# Designing a nanobody against a RelE/ParE family toxin

The target was a type II toxin-antitoxin system RelE/ParE family toxin from Pseudomonadota: MRLVWSAMARNDRLRIMTVVAQDNPAAAVALDEAFRDKARRAARNPRLYKPGRCIETHEIVVTPNYVMIYQVQEDEVEILRILHARQQWP

The starting nanobody, numbered sequentially along its chain: QVQLVESGGGLVQPGGRLRLSCAASGFTSPPGLMQWYRQSPGTERELVAAILEFLNMKDYGDSVKGRFTISRDNAKTTVYLEMNSLKPEDTATYYCSAFQNRKNYWGRGTQVTVSS

The predicted pose of the binder on its target:
Amino acid sequence: MRLVWSAMARNDRLRIMTVVAQDNPAAAVALDEAFRDKARRAARNPRLYKPGRCIETHEIVVTPNYVMIYQVQEDEVEILRILHARQQWP
Amino acid sequence: QVQLVESGGGLVQPGGRLRLSCAASGFTSPPGLMQWYRQSPGTERELVAAILEFLNMKDYGDSVKGRFTISRDNAKTTVYLEMNSLKPEDTATYYCSAFQNRKNYWGRGTQVTVSS
Repeated sequence: MRLVWSAMARNDRLRIMTVVAQDNPAAAVALDEAFRDKARRAARNPRLYKPGRCIETHEIVVTPNYVMIYQVQEDEVEILRILHARQQWP
Repeated sequence: QVQLVESGGGLVQPGGRLRLSCAASGFTSPPGLMQWYRQSPGTERELVAAILEFLNMKDYGDSVKGRFTISRDNAKTTVYLEMNSLKPEDTATYYCSAFQNRKNYWGRGTQVTVSS
């Protein structure tokens, strides 16, 4: 399936990279690569990850601290948000 | 005290150009992420452009990609938005934002009006 990142999810990536890079730039890059890898896996197998808290969404635990939220549409997987584990969702 | 001051807004004809500036002051170090947002009456505030300092990485809202360019001066105290090929639907209040130390900082905004 086609992988799409929402504007909000792209912004979440930038903000997370900003925070992590203050302490460890290499860790920020590695974390962002993990986000991309997990998103590509969801696009290859949209049923891989369990349904999320919101209707018609799925959740990917990337690390204990970060969760990605996605939707499956007819031809695409869209990453909606990336949240810190303590962040409120929706 | 942290302060973000936008300038460069105004009235312009369709197809015209504008350059917005955002002067940042009061930060202990240059913000790692600077952004432009815009809002029209009756709509939600939308991300227009972003620049991430440590990778010099830029992103744009889908409706402005190819027309707008974000940049930063060498001193990293001013962020610019070069706006080309302006359309009536670009009419909005434009806000500068900084993200630093897990906090969002906002300017007061500058009005951009694109009218025929």

All structures and binding changes here were computed by a structure prediction model, not measured.

## Mutant 1

Changing L to K at position 52 and L to Y at position 55, both in CDR2, made a far poorer predicted binder. L52 had rested against the toxin's L14, M17 and T18, while L55 only grazed M17. The mutant had no reliable pose, perhaps because lysine brought charge into a greasy patch.

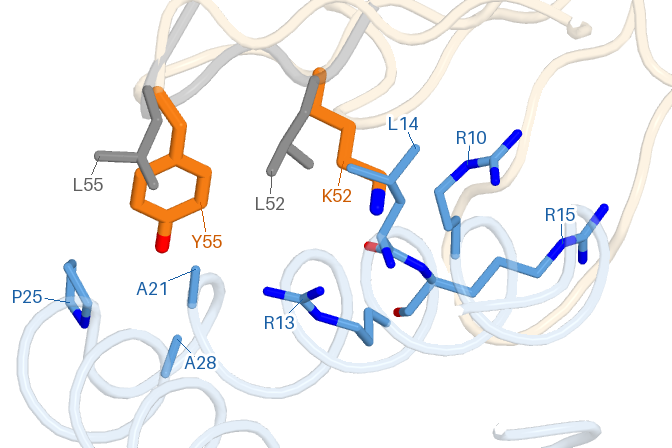
L52K and L55Y overlaid on the parent pose near toxin L14, A21 and P25, with old side chains gray, new ones orange and toxin residues blue. Each close-up shows one of several predicted models, with close polar atoms joined by dashes; the text counts only contacts that most of the models share.

## Mutant 2

With F to W at position 54 and D to E at position 59, computed binding fell sharply. In CDR2, F54 had covered the toxin's M17, A21, P25 and V29, and D59 had formed a salt bridge with its R10. Both replacements were similar but larger, and either could have caused the uncertain placement.

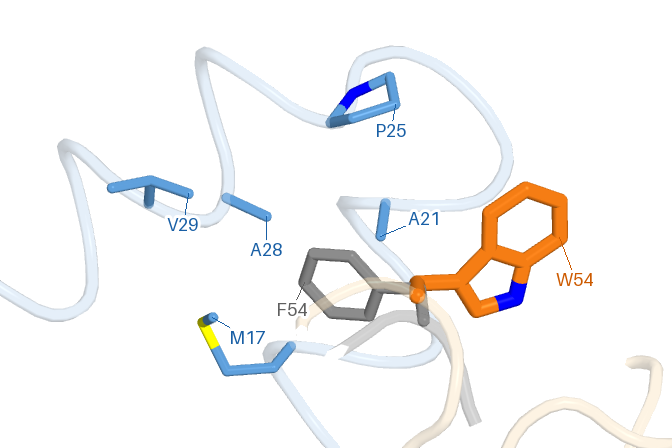
F54W beside toxin M17, A21, P25 and V29.

## Mutant 3

F to K at position 54, K to T at position 58 and N to D at position 104 were predicted to be tolerated, with little net change. K54 kept only the toxin's A21, and position 58 made no steady contact. In CDR3, D104 turned a hydrogen bond with toxin R15 into a salt bridge, possibly offsetting the lost packing. The parent sequence stayed.

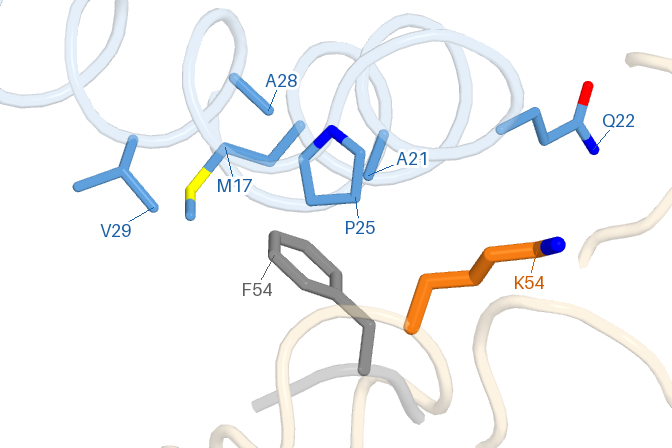
F54K near toxin M17, A21, P25 and V29.

## Mutant 4

L to H at position 33 and A to V at position 50 greatly weakened the modelled interaction. L33, in CDR1, had nestled against the toxin's L14, R15 and T18, while A50 only brushed L14. No dependable complex emerged; a polar ring or added bulk may have fitted badly here.

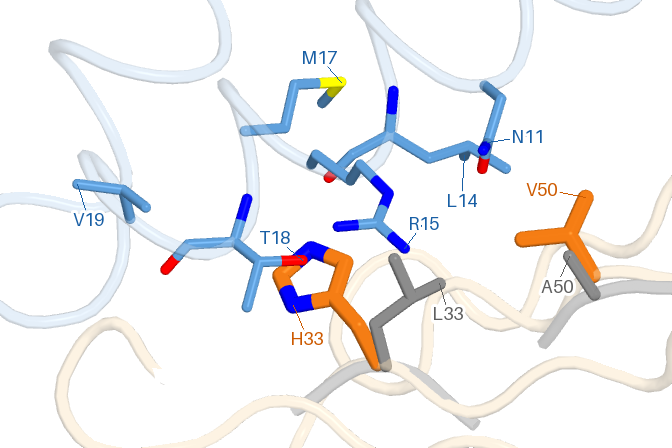
L33H and A50V overlaid on the parent pose near toxin L14, R15 and T18.

## Mutant 5

F to G at position 99 and Q to R at position 100, both in CDR3, were predicted to be very damaging. F99 had lain across the toxin's R15, T18 and V19, whereas Q100 hardly reached Q22. Losing the ring plausibly explained why the model could not settle on a pose.

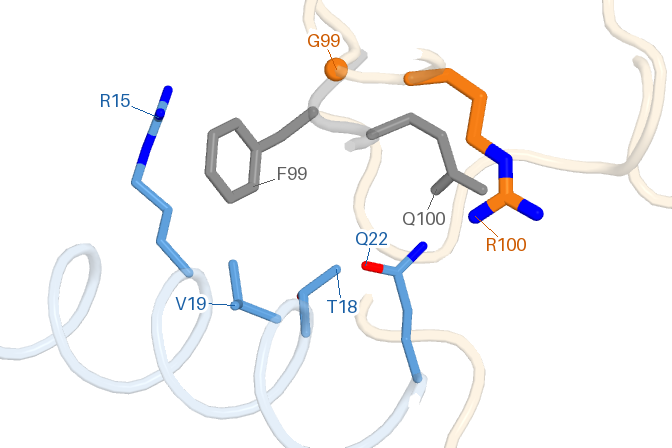
F99G and Q100R overlaid on the parent pose near toxin R15, T18, V19 and Q22.

## Mutant 6

Computed binding dropped steeply with L to I at position 33, N to H at position 101 and N to Y at position 104. The asparagines had hydrogen-bonded to toxin Q22 and R15, respectively, and isoleucine branches closer to the backbone than leucine. Without a trustworthy pose, the cause remained open.

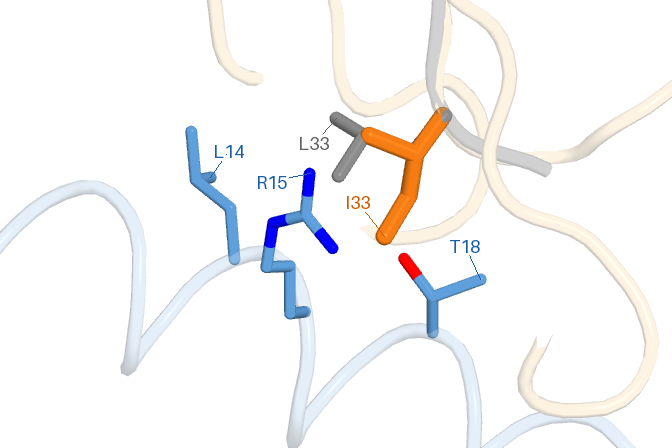
L33I overlaid on the parent pose beside toxin L14, R15 and T18.

## Mutant 7

L to R at position 55 and N to G at position 101 gave a better predicted binder. Where L55 had skimmed the toxin's M17, R55 lay against its V29, as arginine's long hydrocarbon stem allows. G101 gave up the hydrogen bond to toxin Q22, suggesting that it was dispensable. Both mutations entered the parent sequence.

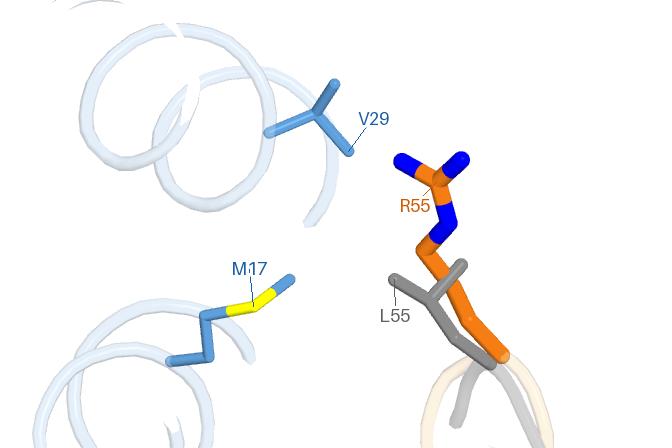
L55R with toxin M17 and V29.

## Mutant 8

The modelled interaction became much weaker after L to A at position 33, F to L at position 54 and M to T at position 57. M57 had made little contact, but smaller residues at 33 and 54 probably left less surface to cover the toxin's L14, T18 and V29. The pose was unreliable.

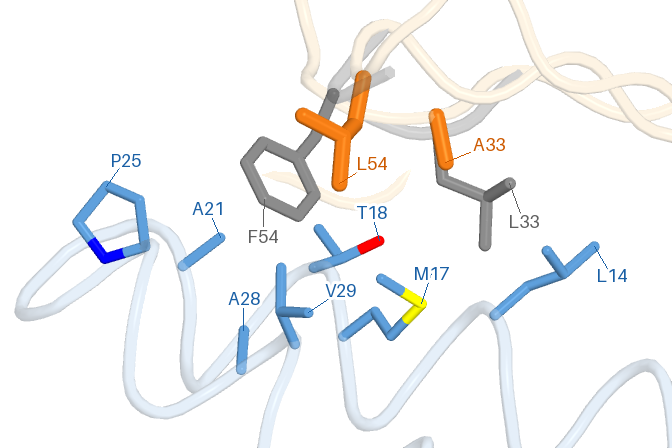
F54L and L33A overlaid on the parent pose near toxin L14, M17, T18 and V29.

## Mutant 9

G to A at position 32, F to W at position 99 and G to Q at position 101 produced a much poorer predicted binder. Positions 32 and 101 still contributed little. W99 kept the toxin's R15 and T18 but lost V19, and the nanobody's L33 lost toxin T18. The larger ring may have unsettled this packing, though the contact changes were modest for such a drop.

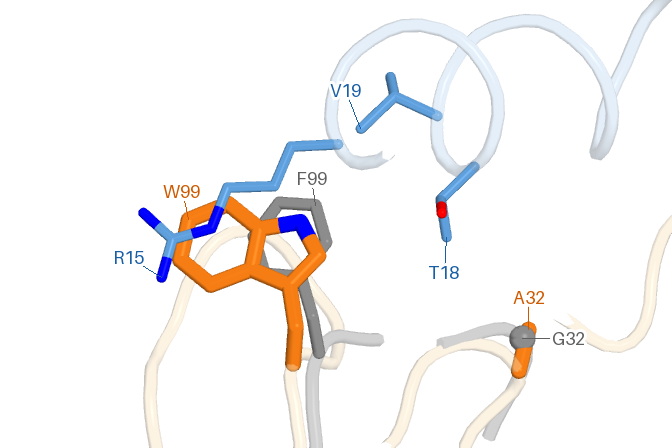
F99W and G32A beside toxin R15, T18 and V19.

## Mutant 10

G to P at position 32 and L to F at position 52 sent computed binding far down, leaving no credible pose. Proline may have strained CDR1 beside the toxin's T18, or phenylalanine may have crowded the toxin's L14 and M17.

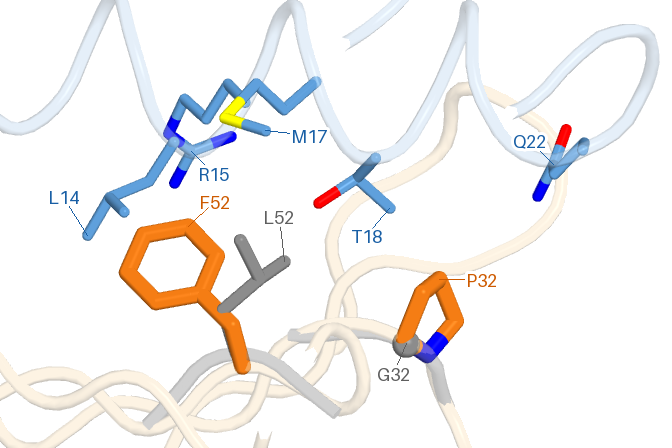
L52F and G32P overlaid on the parent pose near toxin L14, M17 and T18.

## Mutant 11

M to R at position 57 and Q to N at position 100 were predicted to be advantageous. M57 had only grazed the toxin's L14 and M17; R57 formed a salt bridge with its D32, despite lying near the positive R13. N100 added a backbone hydrogen bond to toxin Q22, while the nanobody's R102 lost toxin V19. Either new bond could have helped, and both mutations were carried forward.

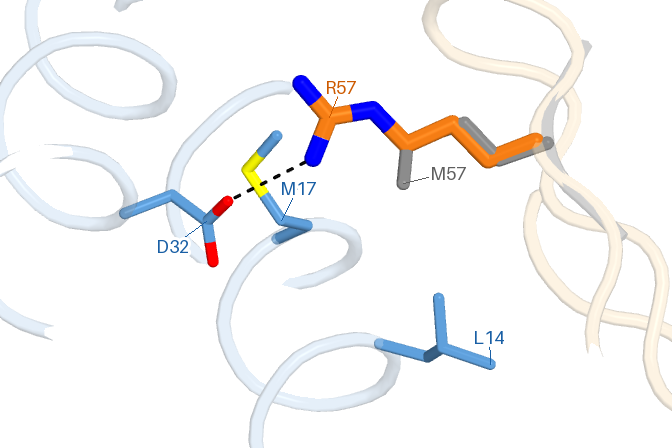
M57R with toxin L14, M17 and D32.

## Mutant 12

T to P at position 28, F to L at position 54 and N to D at position 104 strengthened the modelled interaction. P28 made no steady contact. L54 retained the toxin's M17 and V29, R57 settled against M17, and D104 formed a salt bridge with toxin R15. These contacts apparently outweighed losses that included N100's bond to toxin Q22. This became the parent sequence, and suggested that leucine at 54 alone had not sunk mutant 8.

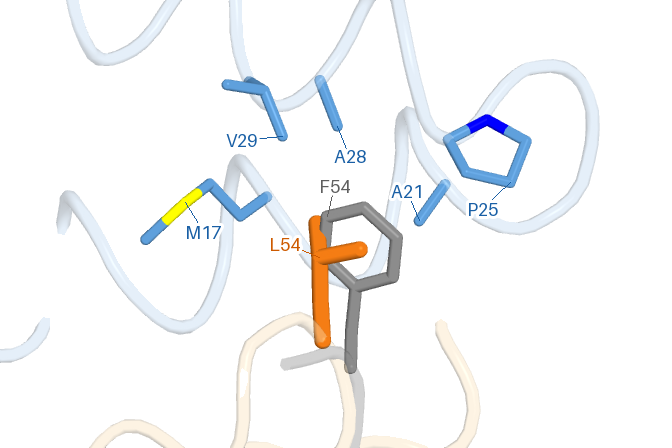
F54L near toxin M17, A21, P25 and V29.

## Mutant 13

L to G at position 33, F to E at position 99 and R to A at position 102 were predicted to be highly damaging. R102 had been peripheral, but L33 and F99 had both covered the toxin's R15 and T18. Stripping that hydrophobic cover probably cost the pose, even with glutamate available to pair with R15.

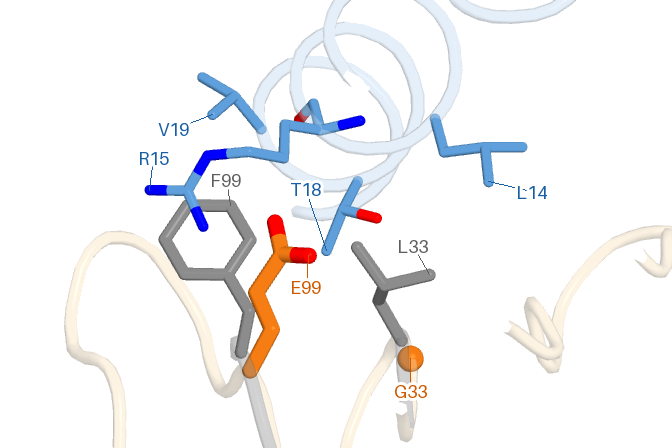
F99E and L33G overlaid on the parent pose near toxin L14, R15, T18 and V19.

## Mutant 14

Computed binding went down with L to K at position 54 and R to I at position 55. K54 left the toxin's M17 and V29 to touch A21 and hydrogen-bond to its backbone. I55 covered toxin M17, P25 and V29, and other contacts returned, so the contacts did not readily explain the decline.

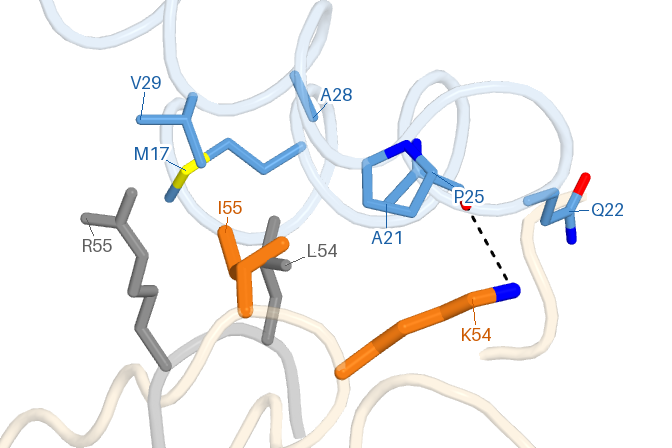
L54K and R55I near toxin M17, A21, P25 and V29.

## Mutant 15

L to F at position 52, L to G at position 54 and D to Y at position 59 yielded a far poorer predicted binder. The leucines had shared the toxin's M17, and tyrosine could not replace D59's charge pairing with toxin R10. Any of these changes might have left the placement uncertain.

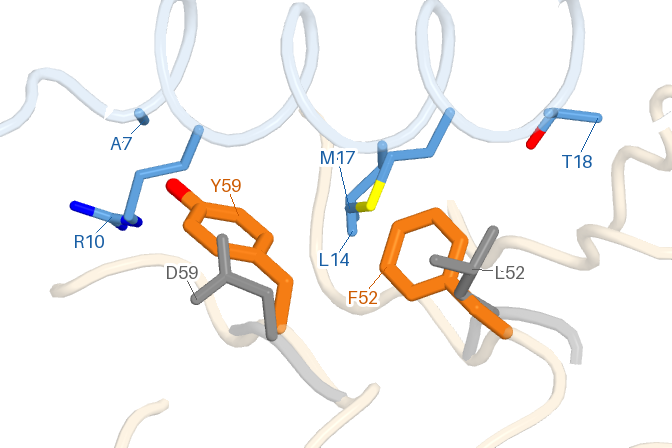
L52F and D59Y overlaid on the parent pose near toxin R10, L14 and M17.

## Mutant 16

The modelled interaction weakened greatly with L to H at position 33, D to Q at position 59 and R to H at position 102. No convincing pose remained. R102 had scarcely met the toxin, so the likelier causes were polarity beside toxin L14 and a neutral partner for toxin R10.

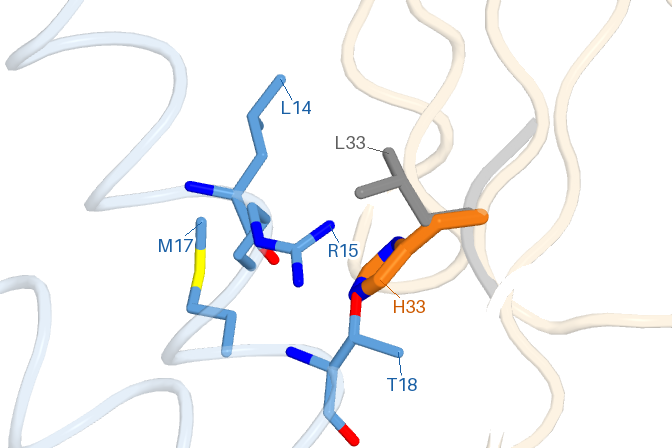
L33H overlaid on the parent pose near toxin L14, R15 and T18.

## Mutant 17

Q to R at position 35, L to M at position 52 and R to Y at position 57 cut computed binding severely. Q35, in CDR1, had hydrogen-bonded to toxin N11, L52 had met toxin L14 and M17, and R57 had paired with toxin D32. With no dependable pose, these effects could not be separated.

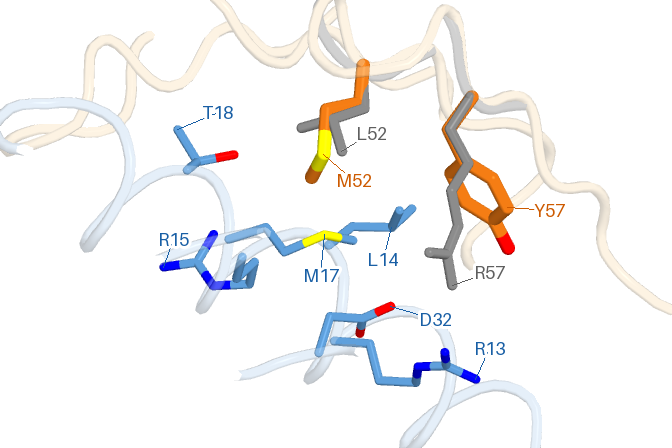
R57Y and L52M overlaid on the parent pose near toxin L14, M17 and D32.

## What the toxin wants from a binder

Mutant 12 was the best design, a far better predicted binder than the start, with a confidently modelled interface: QVQLVESGGGLVQPGGRLRLSCAASGFPSPPGLMQWYRQSPGTERELVAAILELRNRKDYGDSVKGRFTISRDNAKTTVYLEMNSLKPEDTATYYCSAFNGRKDYWGRGTQVTVSS

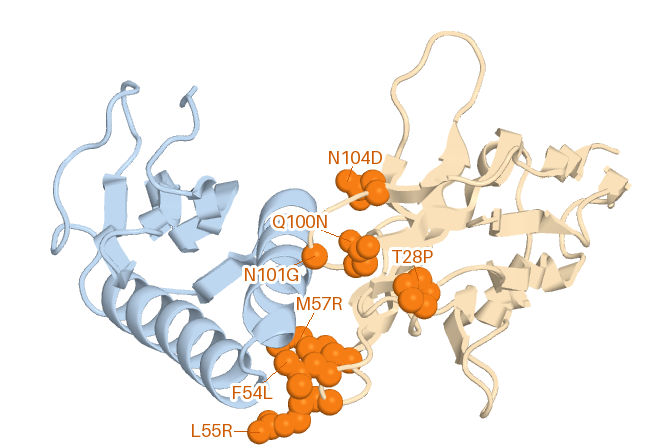
The final complex, with the toxin pale blue, the nanobody pale orange and side chains that differ from the start as orange spheres.

Mutations always came in groups, so individual preferences were inferred. The predictions favored hydrophobic cover for the toxin's helical face: L33 and F99 over its R15 and T18, L52 against its L14 and M17, and L54 and the stem of R55 against its V29.

Around that core, they favored complementary charges: D59 and framework D62 for toxin R10, D104 for toxin R15, and R57 for toxin D32. Q35 supplied a hydrogen bond to toxin N11.

The predictions argued against replacing L33, L52, D59 or F99. Every mutant that did so had much lower computed binding, even when the replacement was chemically similar.